Researcher: The site on UPF0102 protein DDY38_10335, from a Bacillota bacterium, mixes charged and hydrophobic side chains across a helix, a strand and loops. How can a nanobody cover the greasy parts without stranding the charges?

The target is: MVAVPCTVAPSGVWSMNKQAVGKKGEEFAMATARAEGYQVIEHNYRCPLGEIDLILQKGDIVVFAEVKTRRGDSFGEAWESVTESKQERIRRVAAWYVRERDLCQCTFRFDVFSIHIERQPCQYRWFKDAF

The starting nanobody is: QVQLQESGGGLVQAGGSLRLSCAVSGSISIIYFMDWYRQAPGKQRELVASLDSRGSTAYADSVKGRFTITRDNAKNTVYLQMNSLKPEDTAVYYCHAILRLKGQPRRFSSYWGQGTQVTVSS

Structure prediction before any mutation:
Amino acid sequence: MVAVPCTVAPSGVWSMNKQAVGKKGEEFAMATARAEGYQVIEHNYRCPLGEIDLILQKGDIVVFAEVKTRRGDSFGEAWESVTESKQERIRRVAAWYVRERDLCQCTFRFDVFSIHIERQPCQYRWFKDAF
Amino acid sequence: QVQLQESGGGLVQAGGSLRLSCAVSGSISIIYFMDWYRQAPGKQRELVASLDSRGSTAYADSVKGRFTITRDNAKNTVYLQMNSLKPEDTAVYYCHAILRLKGQPRRFSSYWGQGTQVTVSS
Repeated sequence: MVAVPCTVAPSGVWSMNKQAVGKKGEEFAMATARAEGYQVIEHNYRCPLGEIDLILQKGDIVVFAEVKTRRGDSFGEAWESVTESKQERIRRVAAWYVRERDLCQCTFRFDVFSIHIERQPCQYRWFKDAF
Repeated sequence: QVQLQESGGGLVQAGGSLRLSCAVSGSISIIYFMDWYRQAPGKQRELVASLDSRGSTAYADSVKGRFTITRDNAKNTVYLQMNSLKPEDTAVYYCHAILRLKGQPRRFSSYWGQGTQVTVSS
């Protein structure tokens, strides 16, 4: 179920630095999540333990999502996976967020968005419950 | 079930010391935070000290340099060493944890102890 088209400026994408490419990928992920009925409740959340790219909510489900954005054709399990060290860090930041926002009654999920922004149409994979 | 049991409270003169303990029991997958909160009469409960799963600590400004939070993993117990106590430290102290249970891997859970009274006389 491919939800949301990618918005990419063709001539600007080749010259974009890593930070600018990442922001377009995150905007795409947010639009995709909204199309499936999720509310984006945080974008680039930071706390003393680290950061989370996206935090989404639908009903009592709170989703902590990593967004991976590429310009090339590099799809693959190794590219799309999140290391065990990064997974642990994301879980700790999520626990911090849940405490600070009093969300302990919610069910949580950890997702990965994998996005190729230079493709037309934009290719993506949304790995729900990825870790 | 998860249970948090505090001990070590009491009456102490200003400048004295106390050590609080919180024993944690239950079918726990991981503890993300072990915290001490306190609540003085007529005031809101406040975070005093926090210890995360990697051993990183945080303290309220009012207690920095005087209080130390530590954990004994073998005993599944967290401690709050309170030195140079002041009358304004008088409060009920609560142990608190954010954790995941083995049977509920998709939920964070918050648990509180019953509290232990600390009274610092001038």

Modeller: All structures and binding effects here are computed, not measured. Numbering is sequential along each chain, with no antibody scheme, and mutations are always the binder's.

Researcher: Binder Y32 lies against target R91, R92 and A95, binder R54 against target R92, and binder F108 against target A94, A95, V98 and F108. Does Y32L/R54D/F108L gain or lose affinity?

Modeller: It loses a great deal of predicted affinity. No reliable pose emerges; perhaps leucines cannot replace the two rings.

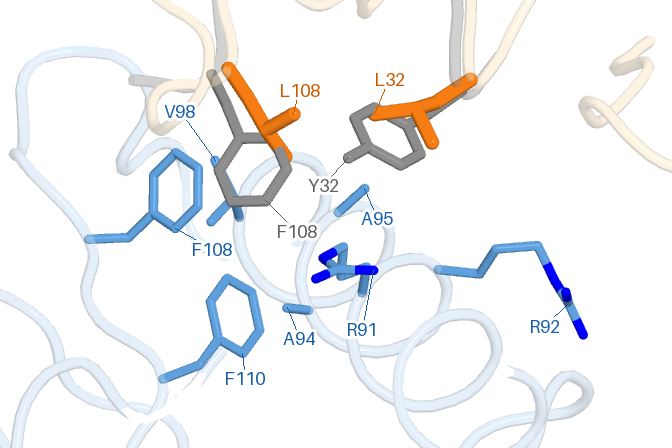
F108L and Y32L overlaid on the parent pose (old side chains gray, new orange), with target R91, A95 and F108 in blue. Dashes in these pictures mark polar contacts in a single prediction; the description keeps to bonds found in a majority of the models.

Researcher: Binder R106 touches target T107, salt-bridges D129 and shares a backbone hydrogen bond with target F108; binder S110 touches target C104. Does Y32D/R106I/S110K favour binding?

Modeller: It strongly disfavours predicted binding. I106 keeps the backbone bond and K110 pairs with target D102, but D32 gives up the arginine packing and approaches target E88, probably causing repulsion.

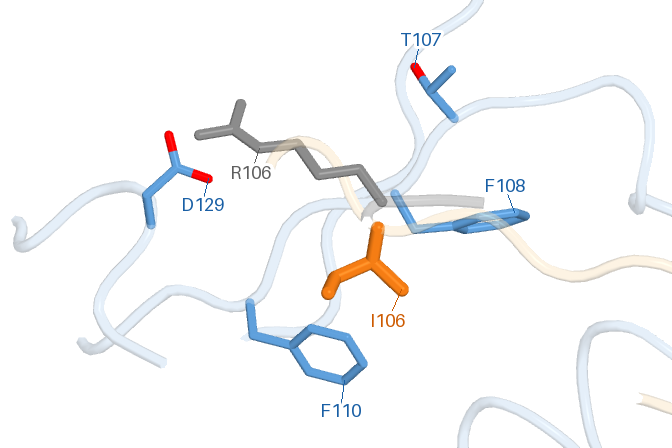
R106I beside target T107, F108, F110 and D129.

Researcher: Binder I98 rests on target R99. Should I98V/R106Q be avoided?

Modeller: Yes, modelled binding drops. The valine still touches target R99, while Q106 only hydrogen-bonds to target D129. Less bulk at 98 or weaker attraction at 106 could contribute.

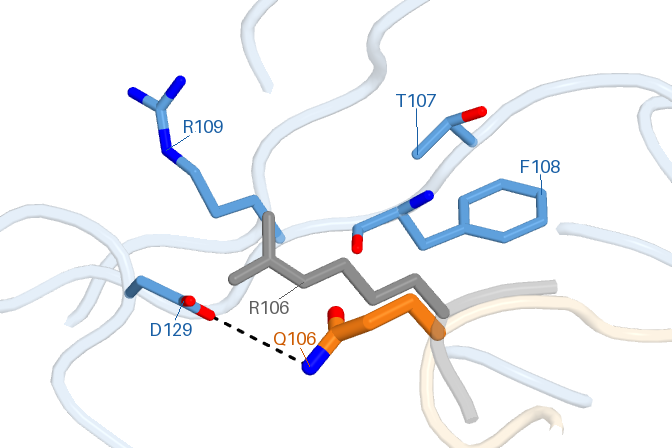
R106Q beside target T107, F108 and D129.

Researcher: Y32I/F108H replaces two rings flanking target A95. Does affinity rise or fall?

Modeller: It is predicted to fall sharply. Without a dependable pose, lost helix packing is only a guess.

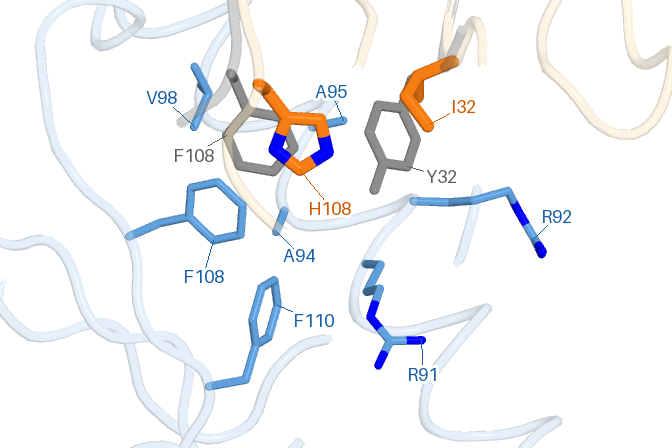
F108H and Y32I overlaid on the parent pose, near target R91, A95 and V98.

Researcher: Does I98M/R106N, changing the contacts with target R99 and D129, favour binding?

Modeller: It favours predicted binding and becomes the parent sequence. M98 reaches target V98 and C104 as well as R99. That packing plausibly outweighs losing the salt bridge and binder S110's contact. N106 keeps the backbone bond.

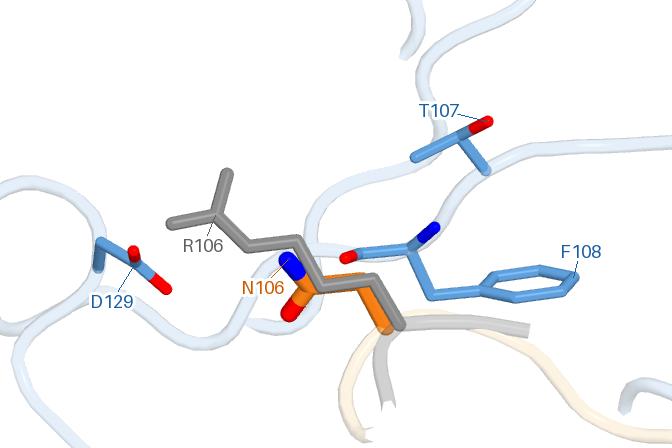
R106N beside target T107, F108 and D129.

Researcher: Binder F33 nestles among target L49, A95, W96 and R99. Should Y32P/F33R be avoided?

Modeller: Yes, expected binding drops steeply, leaving no trustworthy pose. Proline may distort CDR1, and arginine may repel target R99.

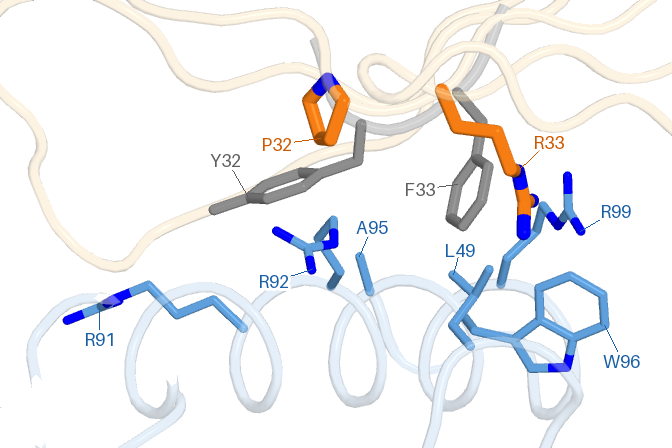
F33R and Y32P overlaid on the parent pose, near target L49, W96 and R99.

Researcher: Binder M98 touches target V98, R99 and C104, and binder R100 sits near target R91. Does M98F/R100I gain or lose affinity?

Modeller: It gains predicted affinity and becomes the parent sequence. F98 additionally reaches target A95, and I100 meets target F108. Broader packing and relief of charge repulsion could both help.

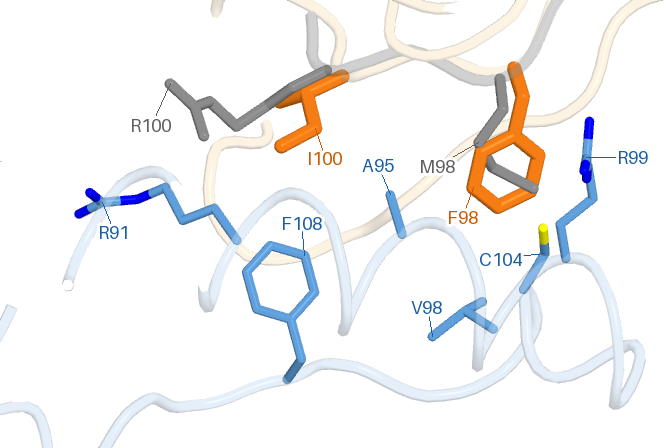
M98F and R100I beside target R91, A95, R99 and F108.

Researcher: Binder R54 leans on target R92, while binder N106 holds the strand and binder F108 covers the helix. Does R54G/N106R/F108Y favour binding?

Modeller: Predicted binding is about the same, so the parent sequence stays. R106 regains target D129, but G54 hardly reaches target R92 and Y108 loses target A94. These effects may cancel.

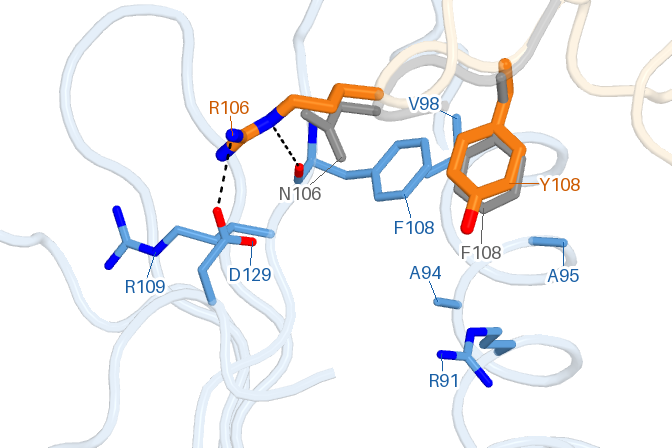
F108Y and N106R beside target A94, F108 and D129.

Researcher: Binder Y32 and F98 both touch target A95, and binder S110 grazes target C104. Should Y32I/F98L/S110Y be avoided?

Modeller: Yes, computed binding drops heavily. I32 loses target R91, and L98 loses target V98 and C104. Y110 meets that cysteine and binder D52 pairs with target R92, apparently too little compensation.

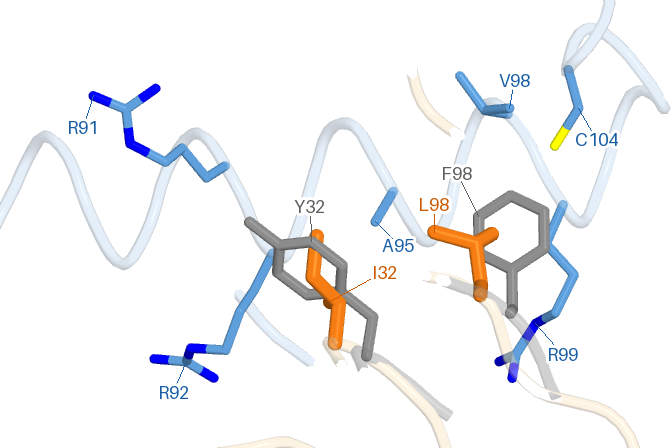
F98L and Y32I beside target R91, V98 and C104.

Researcher: Binder D52 just brushes target L49. Does D52E/N106A/F108W, which also revisits the strand and helix contacts, gain or lose affinity?

Modeller: It loses predicted affinity. Yet E52 salt-bridges target R92, W108 adds target F64, and A106 keeps the backbone bond. Binder R107 swaps target C104 for T107, but the contacts don't clearly explain the loss.

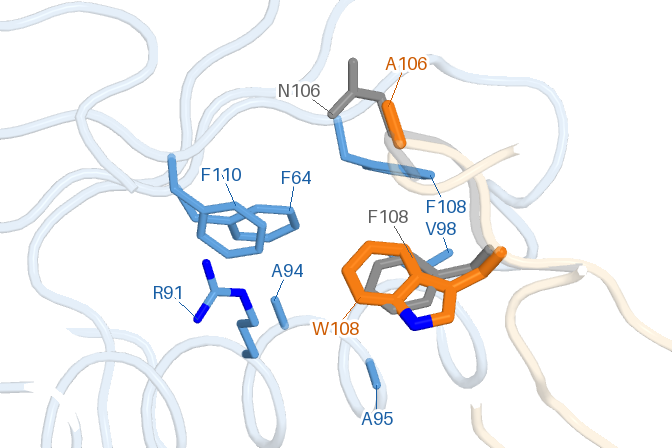
F108W and N106A beside target F64, A94 and F108.

Researcher: Binder F33 reaches target L49, and binder R107 hydrogen-bonds to target C104's backbone. Does F33W/R107N favour binding?

Modeller: It strongly disfavours modelled binding. W33 loses target L49, N107 finds no lasting partner, and binder R54's packing and N106's backbone bond disappear. Either mutation might unseat the nanobody.

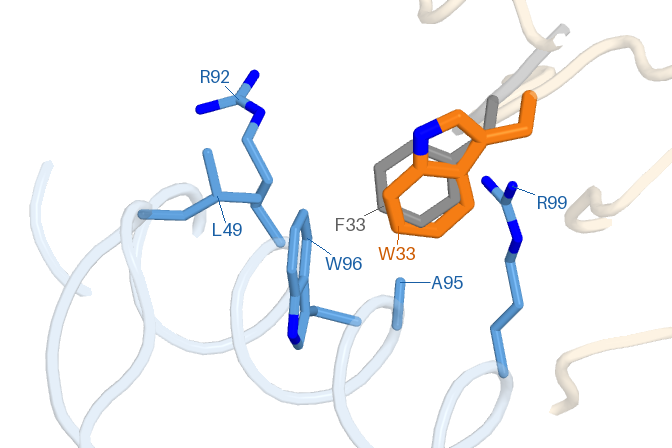
F33W beside target L49, W96 and R99.

Researcher: With binder Y32 against target R91, R92 and A95, and binder N106 on the strand, should Y32N/N106G be avoided?

Modeller: Yes, predicted binding drops. G106 keeps the backbone bond and binder D52 gains target R92, but N32 touches only target A95. Lost packing or glycine's flexibility may be responsible.

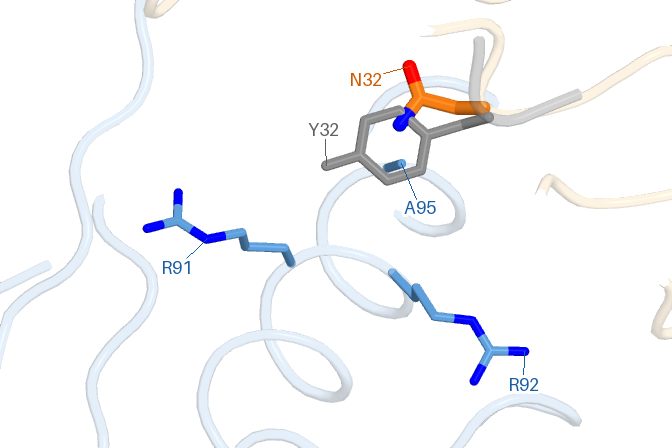
Y32N beside target R91, R92 and A95.

Researcher: F33Q/R107Y changes the ring against target W96 and the bond to target C104. Does affinity rise or fall?

Modeller: It is expected to fall greatly. The mutant has no convincing pose, possibly because it gives up both hydrophobic packing and a hydrogen bond.

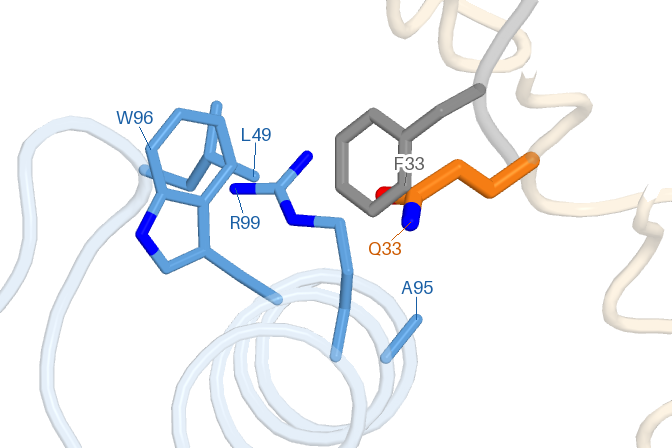
F33Q with target L49, A95, W96 and R99.

Researcher: Binder S53 skims target R92, while binder L101 has no stable contact and N106 bonds through its backbone. Does S53D/L101A/N106H favour or disfavour binding?

Modeller: It is predicted to do neither, so the parent sequence stays. H106 keeps the backbone bond. D53 salt-bridges target R92, perhaps only repaying the cost of shedding water.

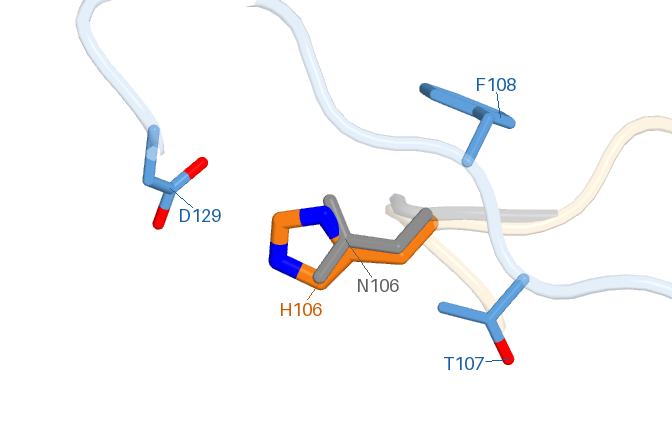
N106H beside target T107, F108 and D129.

Researcher: Binder I30 and A58 lack persistent contacts, and binder P105 grazes target F108. Should I30R/A58I/P105S be avoided?

Modeller: No, it boosts predicted binding and is carried forward. R30 salt-bridges target E88, I58 covers target P48 and W96, and S105 still makes little contact. Binder D52 also pairs with target R92, and binder N106 meets target T107. A wider interface probably helps, though no mutation is isolated.

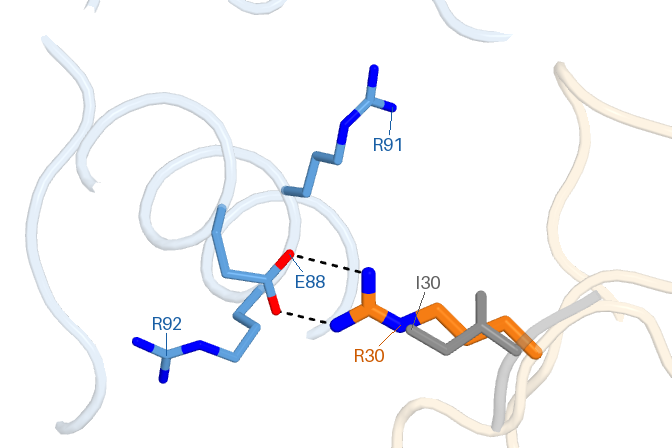
I30R beside target E88, R91 and R92.

Researcher: Which design is best overall?

Modeller: That mutant, which carries I30R/A58I/I98F/R100I/P105S/R106N relative to the start. Its predicted binding is far better than the starting nanobody's, with a confidently modelled interface.

Its sequence is: QVQLQESGGGLVQAGGSLRLSCAVSGSISRIYFMDWYRQAPGKQRELVASLDSRGSTIYADSVKGRFTITRDNAKNTVYLQMNSLKPEDTAVYYCHAFLILKGQSNRFSSYWGQGTQVTVSS

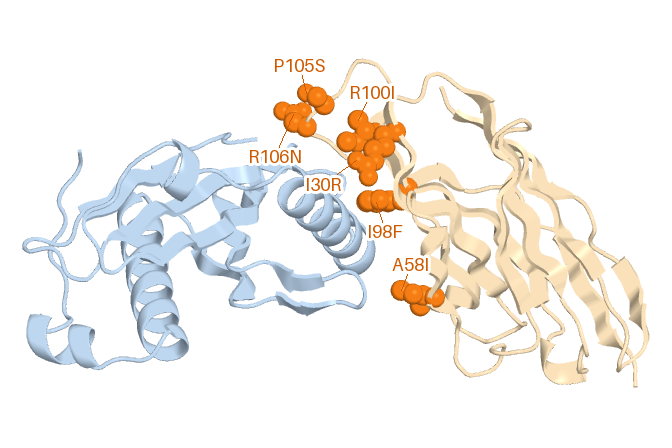
The final complex, target pale blue and binder pale orange, with mutated side chains as orange spheres.

Researcher: What does this target want from a binder?

Modeller: The predictions favour aromatic rings around target A95, supplied by binder Y32, F33, F98 and F108, with hydrophobic side chains at 58 and 100 alongside. They also favour complementary charges: binder R30, D52 and D35 against target E88, R92 and R99, respectively. Binder R107 holds the target loop's backbone, while binder 106 can bond to the strand with many different side chains.

They argue against replacing binder Y32, F33 or R107, though those mutations always come with others. At binder 108, only tyrosine appears in a mutant that holds level. Like charges facing target E88 or R91 look unhelpful, and an added salt bridge does not guarantee better predicted binding.